# Side-chain recognition between a nanobody and a TonB C-terminal domain-containing protein

The target is a TonB C-terminal domain-containing protein from Flavobacteriales.

Target sequence: MKALTLTLSLFIAQFAFGQQIYTGDQVDQHAIYPKNCEKEKSVKDCFSKSISVDLGDLMGDVAEQFKEKSYVTRVNFVINEDGSISDIRSSTNDEFGQKTAKVLEMVFAKNELSDKKIQPAVLNGKNVKMSYSLPVRLQNM

Starting nanobody, numbered sequentially along the chain: EVQLVESGGGLVQAGGSLRLSCVASGIISKKQTLAWYRQPPGNERDWVATIRDRFQSDADSVKGRFTVSRDNAKNTLYLQMNSLEPEDTATYYCWDDDRKIWGQGTLVTVSS

The two are predicted to dock like this:
């Protein structure tokens, strides 16, 4: 009885933990950024450009703290099936990466306050989780 | 009205470098969003890189090989392309995202 219960729990846990996160190249429809990207010929390119612009708009004051010639990071996150965002983190374990990830949180919060939500990715007619990685460079020279 | 004119394209061997220019006929402030796109033969126009102020982001396909810069005194956007591959063959376009205008394009051909 307990061994059967553990087997059932593992099966349910595998089913729940088996939820896959797809990359943009693996989905039928890329997630859509809420800046009129739905009407664009390349939703993927519009997503990348538009999020870069929104991030850049909020980075000015934060960026004044960084004096080296350049800084590079990537900010990674997951777009969930309901369009919510999770797992925002930088690829670099440094102050620039951490502050850039924080500013990206502010971008998503600002969008939510304006009722502007990402439309989730679609695969086989169903909304799926999609990972995204945004490269960010600050060039002082 | 502002016009964008690209130049610097040409034929280059794989592994080589080119520097593209995009000259605007009007003032480009550092707060304007400018971008490079490219259109491979027989394909759609793809985003390459965006710059606003001191911040830039680029497509994974050109990661680490292309660098965007700007000279606001000359109203010019640059694309430095290094370690060129045959897959980089395309017509390259300058884009002003705030004014919604394209340049005419400049052809880059990378031979194997």
């Amino acid at each position: 009885m307990k061994a059967l219960t553990l087997t059932l729990s593992l099966f349910i846990a595998q089913f729940a933990f088996g939820q896959q996160i797809y990359t943009g190249d693996q989905v039928d429809q890329h997630a859509i950024y809420p800046k009129n990207c739905e009407k664009e010929k390349s939703v993927k390119d519009c997503f990348s450009k538009s999020i870069s612009v929104d991030l850049g708009d909020l980075m000015g004051d934060v960026a004044e703290q960084f004096k080296e010639k350049s800084y590079v990071t990537r900010v990674n996150f997951v777009i969930n099936e309901d369009g919510s965002i999770s797992d925002i983190r930088s690829s670099t374990n440094d102050e620039f990466g951490q502050k850039t990830a924080k500013v990206l949180e502010m971008v998503f919060a600002k969008n939510e306050l304006s009722d502007k939500k990402i439309q989730p990715a679609v695969l086989n007619g169903k909304n799926v989780k999609m990972s995204y990685s945004l490269p960010v460079r600050l060039q002082n020279m | 009205e502002v016009q964008l004119v690209e130049s610097g394209g040409g034929l280059v061997q794989a592994g080589g470098s080119l520097r593209l220019s995009c000259v605007a006929s009007g003032i480009i402030s550092k707060k304007q969003t400018l971008a490079w796109y490219r259109q491979p033969p027989g394909n759609e126009r793809d985003w390459v890189a965006t710059i606003r102020d001191r911040f830039q982001s680029d497509a994974d396909s050109v990661k680490g090989r292309f660098t965007v810069s700007r000279d606001n005194a000359k109203n010019t956007l640059y694309l430095q392309m290094n370690s060129l591959e045959p897959e980089d063959t395309a017509t390259y376009y300058c884009w002003d995202d705030d004014r919604k205008i394209w340049g005419q394009g400049t052809l880059v051909t990378v031979s194997s």

All structures and outcomes described here are computed predictions, plausible but untested by experiment.

## Round 1: D58E

The mutation D58E lengthens an acidic side chain in the nanobody's CDR2, where the aspartate only grazes target P135. Predicted affinity falls, and the starting design is retained. The mutant cannot be placed reliably on the target, so its contacts offer no explanation. Since the charge is unchanged, the extra length or flexibility may be responsible.

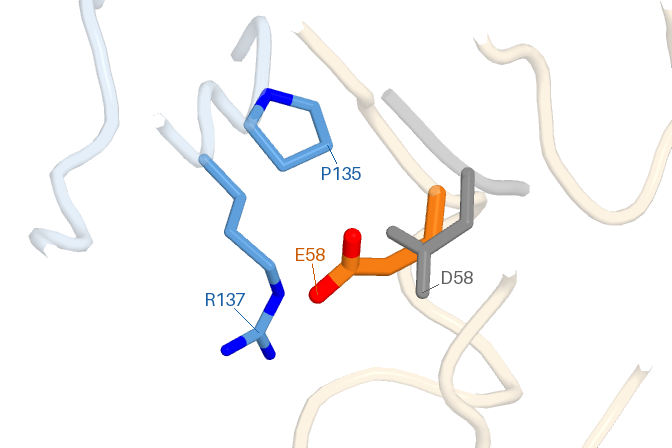
D58E beside target P135 and R137, with the old side chain in gray, the new one in orange and target residues in blue. Dashes in these pictures mark polar contacts in a single prediction; a bond that most other predictions lack is treated as absent in the text.

## Round 2: R54S

R54S replaces a CDR2 arginine that forms a salt bridge with target E64, rests against L138 and hydrogen-bonds to N140, while its backbone pairs with that of Q139. The result is a fall in predicted affinity, and the mutation is dropped. No dependable binding geometry emerges. Serine could in principle keep the backbone bond, but probably lacks the reach and charge for the other interactions.

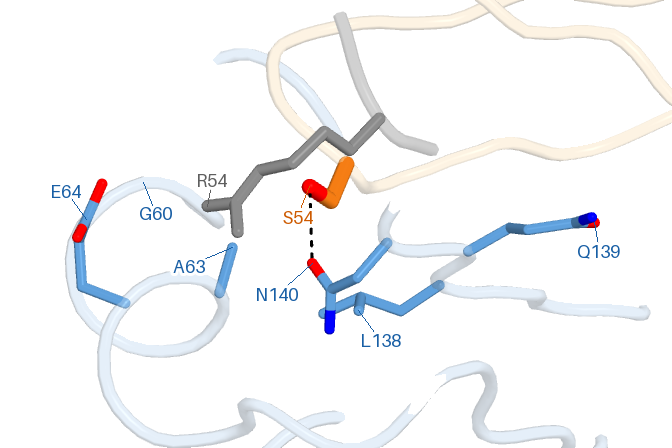
R54S with target E64, L138, Q139 and N140.

## Round 3: D97E

In CDR3, D97 forms a salt bridge with target K49, and D97E extends it by one methylene group. Predicted affinity is essentially unchanged, so aspartate stays. Glutamate makes the same bridge, which suggests that the flexible lysine can meet a carboxylate at either distance.

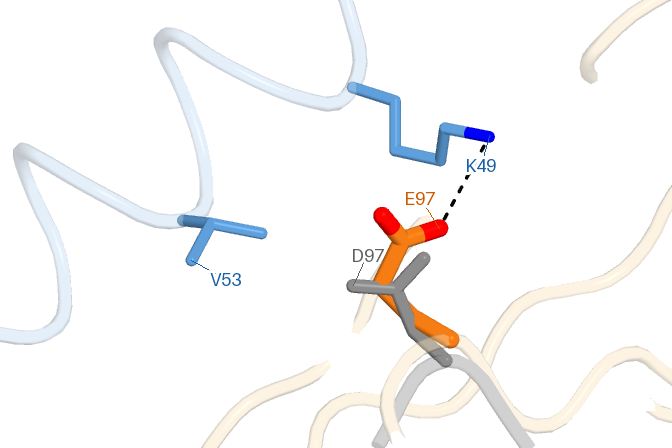
D97E near target K49 and V53.

## Round 4: F55D

F55D puts an acid in place of a CDR2 phenylalanine that lies against target M59, A63 and L138. Predicted affinity falls sharply, and the starting design stands. The mutant has no well-defined position on the target. A likely cause is that a carboxylate entering this nonpolar patch must shed its water and receives little in return.

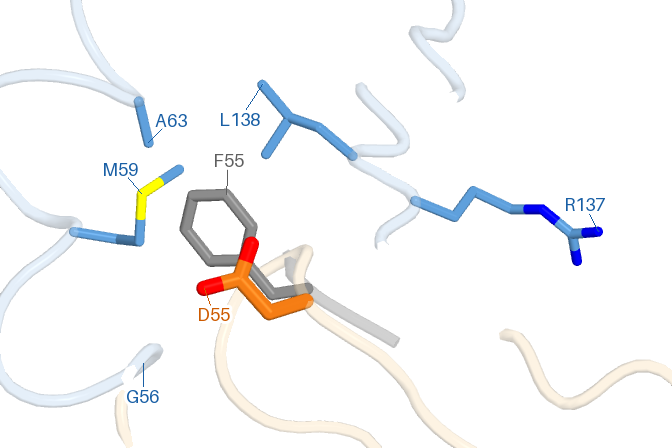
F55D among target M59, A63 and L138.

## Round 5: T50N/D58A

T50N/D58A alters two CDR2 residues that make only glancing contact, T50 with target K49 and D58 with target P135. Predicted affinity holds about level, and neither mutation is kept. N50 makes a hydrogen bond to target S52, while A58 still just brushes P135. The new bond may merely replace one to water, or the two mutations may offset each other.

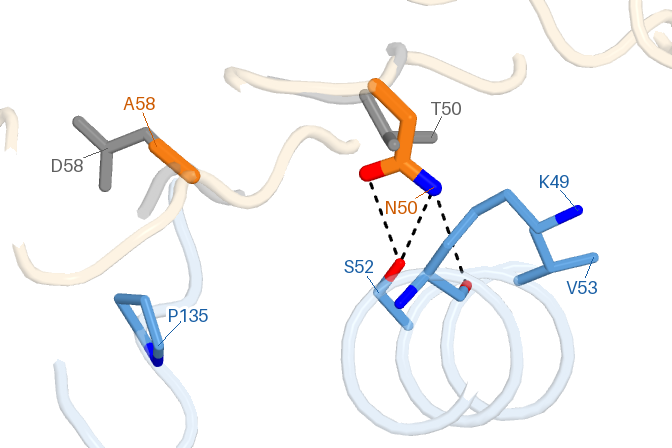
T50N/D58A with target K49, S52, V53 and P135.

## Round 6: F55H

With F55H, an imidazole replaces the nanobody's phenyl ring on target M59, A63 and L138. Predicted affinity falls, so phenylalanine remains. The arrangement of the mutant complex is uncertain. Histidine is aromatic but smaller and more polar, so a ring alone appears insufficient for this hydrophobic surface.

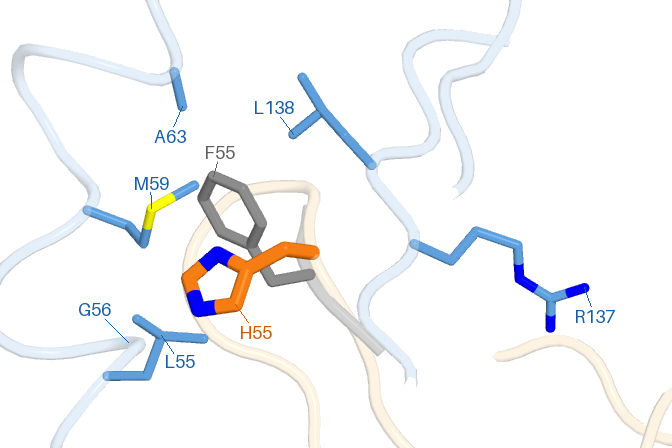
F55H beside target L55, M59, A63 and L138.

## Round 7: T33F/D58A

T33F/D58A enlarges a CDR1 threonine that sits against target V53 and trims the aspartate near target P135. There is a large fall in predicted affinity, and the pair is discarded. No reliable complex is obtained. Because D58A is tolerated alongside T50N, crowding by the new ring is the likelier cause, although T33F is not tested alone.

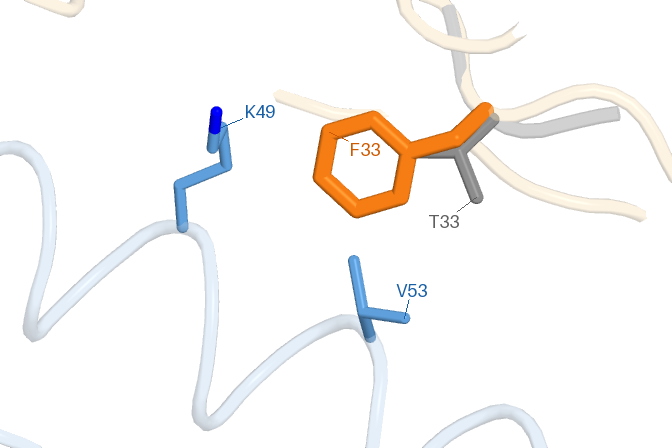
T33F next to target K49 and V53.

## Round 8: S57F

S57F exchanges a CDR2 serine, hydrogen-bonded to the backbone of target P135, for phenylalanine. Predicted affinity rises sharply, making this the best design so far.

The ring lies against S52, L55 and G56 of a target helix and L134 and V136 of a target strand. Elsewhere, nanobody T50 now touches and hydrogen-bonds to target S52, F55 reaches target V62, and R54 loses contact with target L138. Filling the largely nonpolar space between helix and strand probably repays the lost serine hydrogen bond with much to spare.

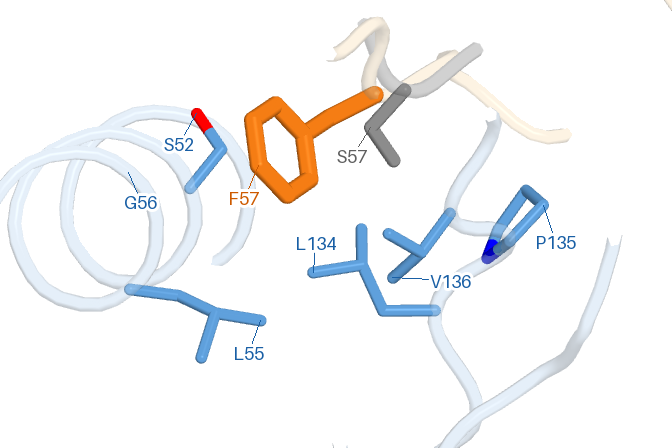
S57F with target S52, L55, G56, L134, P135 and V136.

## Round 9: D53V

On the S57F background, D53V changes a CDR2 aspartate that has no lasting contact with the target. Predicted affinity falls steeply, and aspartate is retained. Valine finds no stable partner either. Nanobody R54 gains a hydrogen bond to the backbone of target A63, but framework W47 loses its backbone hydrogen bond to target D45, and T50 separates from target S52. The effect seems indirect: aspartate may support a loop shape that the β-branched valine disturbs.

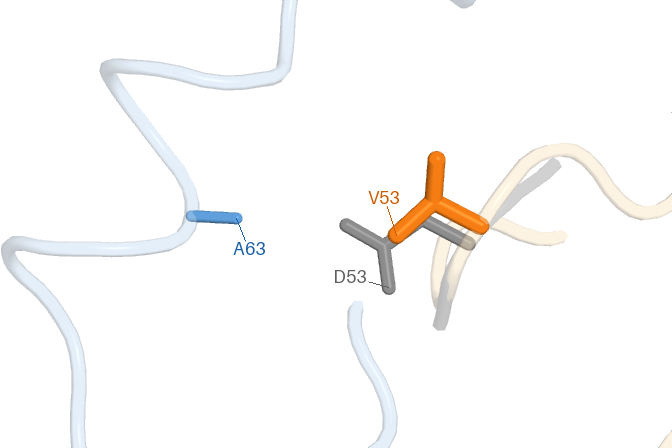
D53V shown with target A63.

## Round 10: D97S

D97S removes the CDR3 charge that pairs with target K49. A large fall in predicted affinity follows, leaving the S57F design in place. Serine makes no persistent target contact. Nanobody W47 also loses its hold on target D45, and although D46 no longer lies near that like charge and R54 now touches target A63, these changes do not compensate. Taken with the tolerance of glutamate, this suggests that the salt bridge anchors this side of the interface.

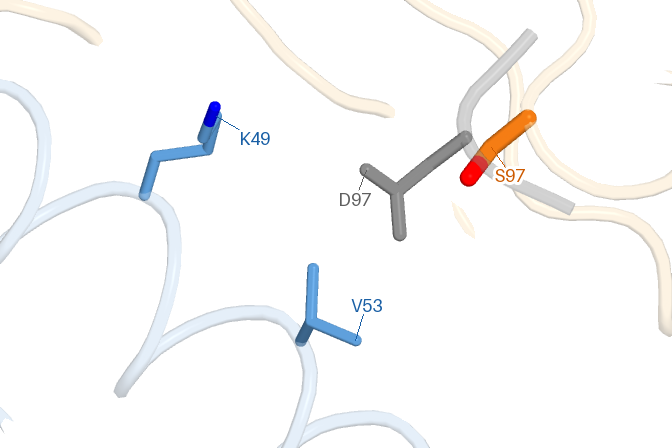
D97S near target K49 and V53.

## Round 11: F55Q

In the best design so far, F55 contacts target M59, V62, A63, F96 and L138, and F55Q substitutes a flexible amide. Predicted affinity falls by a wide margin, and the mutation is set aside. No clear binding mode is found. Glutamine is neutral, so polarity even without charge seems to suit this patch poorly.

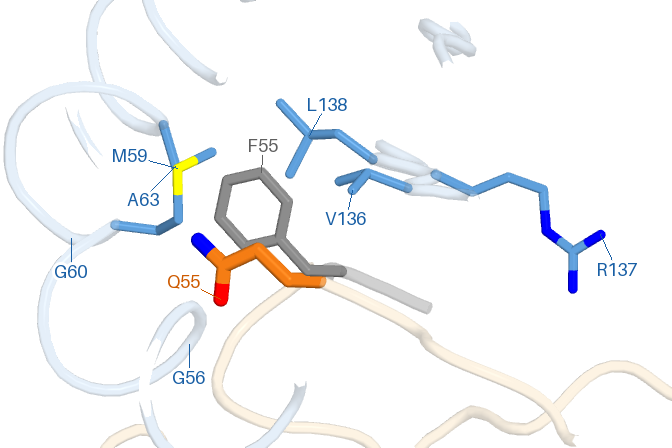
F55Q among target M59, A63, V136 and L138.

## Round 12: F55I

F55I offers a branched aliphatic side chain to the same target residues, M59, V62, A63, F96 and L138, in place of the ring. Predicted affinity rises, and F55I joins S57F in the best design so far.

Isoleucine keeps the contacts with M59, A63 and L138 and gives up the others. Its neighbor R54 now rests on target A63 and hydrogen-bonds to its backbone. The smaller hydrophobe may let the loop settle closer, in which case fit matters more than breadth of contact.

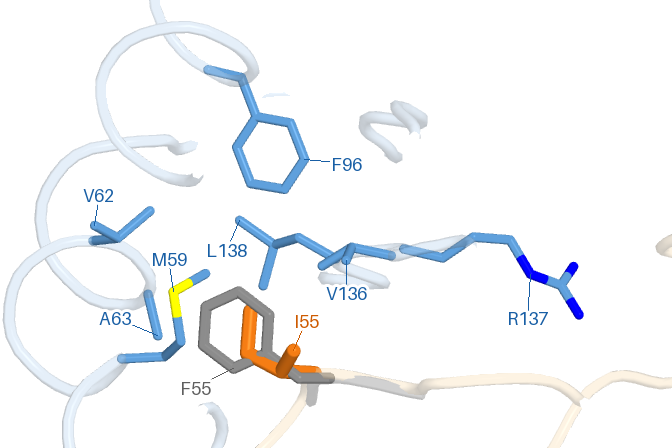
F55I with target M59, V62, A63, F96 and L138.

## Round 13: F57L/D97A

F57L/D97A replaces both the nanobody ring that touches target S52, L55, G56, L134 and V136 and the acid paired with target K49. Predicted affinity falls heavily, and neither mutation is carried forward. The complex is too uncertain for contacts to be read. Alanine cannot form the salt bridge and leucine offers less surface than phenylalanine, so both plausibly contribute, though this round cannot separate them.

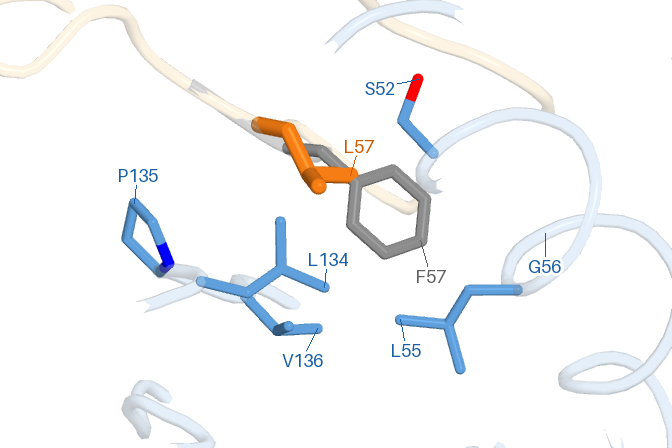
F57L amid target S52, L55, G56, L134 and V136.

## Round 14: Q56S/D58Y

Q56S/D58Y changes the residues flanking nanobody F57. Q56 lies against target R137 and pairs with its backbone, while D58 by now forms a salt bridge with the same arginine. Predicted affinity rises, and both mutations enter the best design so far.

S56 preserves the backbone pairing. Y58 gives up the salt bridge, but rests on target P135 and makes a backbone hydrogen bond with it. Nanobody R54 trades its contacts with target A63 for a salt bridge to E64. In the framework, K63 meets target R74 despite their like charges, and F66 loses a backbone hydrogen bond to target R137. Longer pairing along the target strand and the ring on proline may explain the gain, but neither mutation can be credited alone.

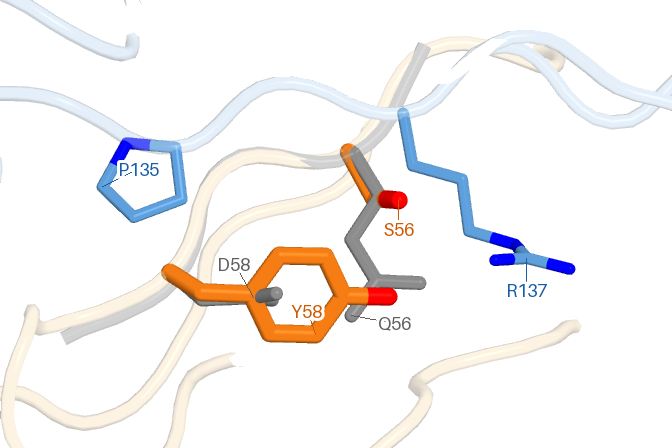
Q56S/D58Y alongside target P135 and R137.

## Round 15: T33R/F57Y

T33R/F57Y lengthens a CDR1 residue that only skims target V53 and D57, and adds a hydroxyl to the ring lying on target S52, L55, G56, L134 and V136. Together they bring a steep fall in predicted affinity and are dropped.

R33 contacts V53 and forms a salt bridge with target D57, and nanobody K30 gains one with target E64. However, Y57 loses G56, and nanobody W47 comes away from target D45 and L134. The hydroxyl may fit the nonpolar site poorly, or the arginine may displace the nanobody.

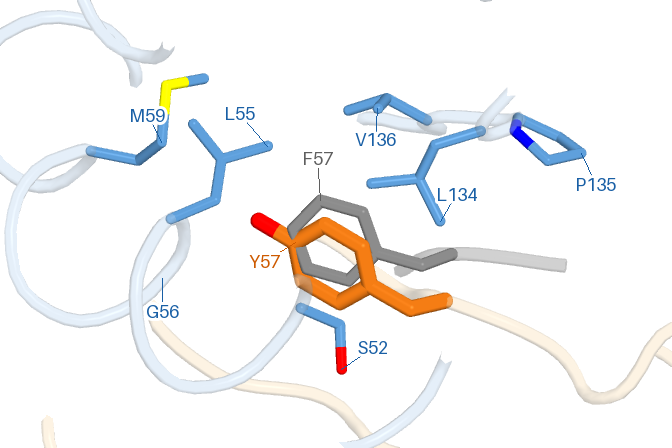
F57Y with target S52, L55, G56, M59, L134 and V136.

## Round 16: F57L

F57L, this time alone, replaces the nanobody ring that spans target S52, L55, G56, L134 and V136. Predicted affinity falls sharply, so phenylalanine stays. Leucine reaches all of these except G56, while nanobody W47 shifts its packing from target D45 to S52. Hydrophobicity is apparently not enough here, and the site seems to need the length and flat face of the ring.

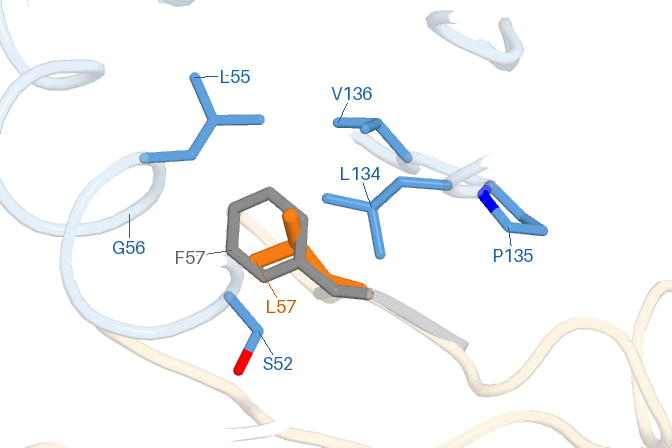
F57L beside target S52, L55, G56, L134, P135 and V136.

## Round 17: T33N

T33N places an amide in CDR1 where threonine lightly touches target V53 and D57. Predicted affinity shows little change, and threonine is kept. Asparagine sits against V53 and hydrogen-bonds to D57. The cost of stripping water from these polar groups may cancel the benefit of the bond.

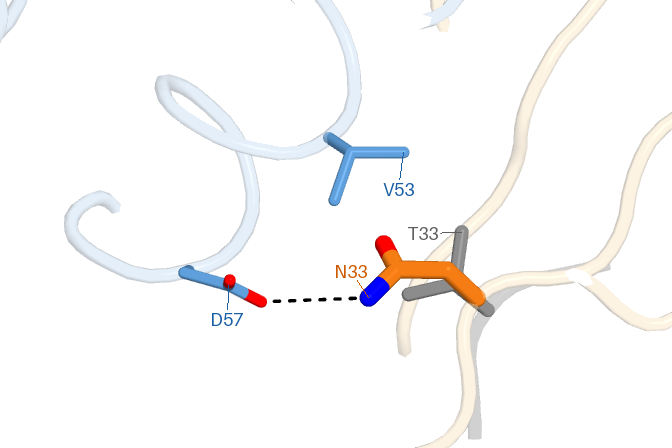
T33N near target V53 and D57.

## Round 18: S56T/F57A

S56T/F57A adds a methyl group to the nanobody residue paired with the backbone of target R137, and removes the ring from target S52, L55, G56, L134 and V136. Predicted affinity falls greatly, and the pair is rejected.

T56 keeps the backbone bond, but A57 merely grazes target S48 and S52. Nanobody T50 loses its hydrogen bond to S52, and I55 slips from target A63 to G56. The vacated space is the probable cause, although a contribution from S56T cannot be excluded.

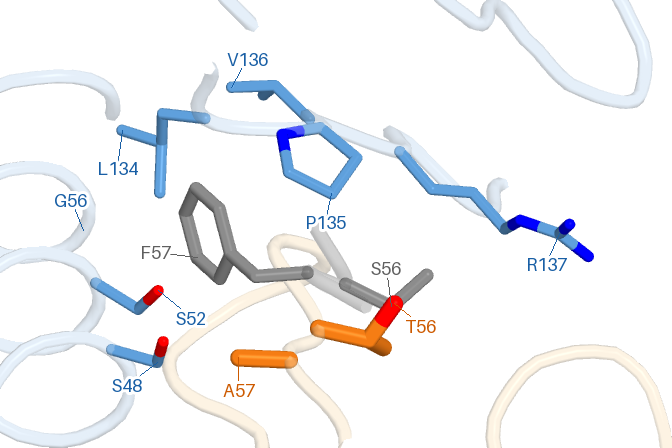
S56T/F57A with target S48, S52, G56, L134, V136 and R137.

## The final design and what the predictions favor

The best design overall comes from round 14 and carries F55I/Q56S/S57F/D58Y. Its predicted affinity is far above that of the starting nanobody, and its interface is modelled with confidence.

Final sequence: EVQLVESGGGLVQAGGSLRLSCVASGIISKKQTLAWYRQPPGNERDWVATIRDRISFYADSVKGRFTVSRDNAKNTLYLQMNSLEPEDTATYYCWDDDRKIWGQGTLVTVSS

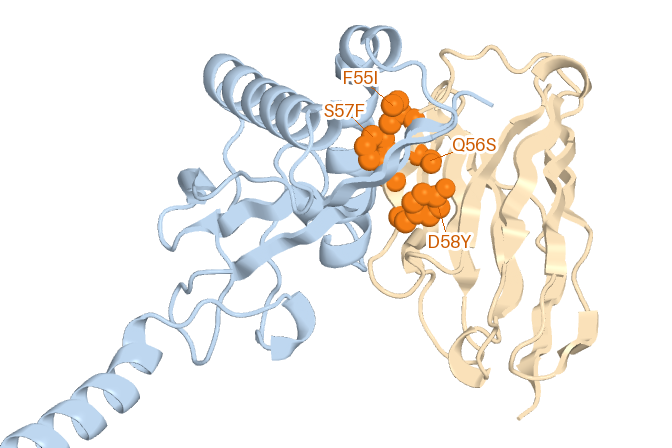
The whole final complex, with the target in pale blue, the nanobody in pale orange and side chains that differ from the start as orange spheres.

The predictions favor an interface carried mainly by CDR2, which pairs its backbone with a target strand and sets hydrophobic side chains between that strand and the neighboring helical surface. Nanobody position 57 favors phenylalanine, well ahead of serine or leucine, and the double mutants containing tyrosine or alanine there also fare poorly. Position 55 calls for a nonpolar side chain against target M59, A63 and L138, with isoleucine preferred to phenylalanine. Serine at 56 and tyrosine at 58 are favored as a pair, their backbones bonded to target R137 and P135.

Around this core, the predictions favor arginine over serine at nanobody position 54, facing target E64, and an acid of either length at 97, facing target K49. Nanobody W47 on the target helix and the salt bridges from R52 to target D57 and from D60 to target R74 also belong to the modelled interface, though no mutation tests them.

The changes to avoid are polar residues at 55, loss of the ring at 57, loss of the charge at 54 or 97, glutamate at 58, valine at 53 and possibly bulky residues at 33. Variants that add hydrogen bonds through asparagine at 33 or 50 show no predicted gain, whereas the largest gain comes from fitting an aromatic ring between the target's helix and strand.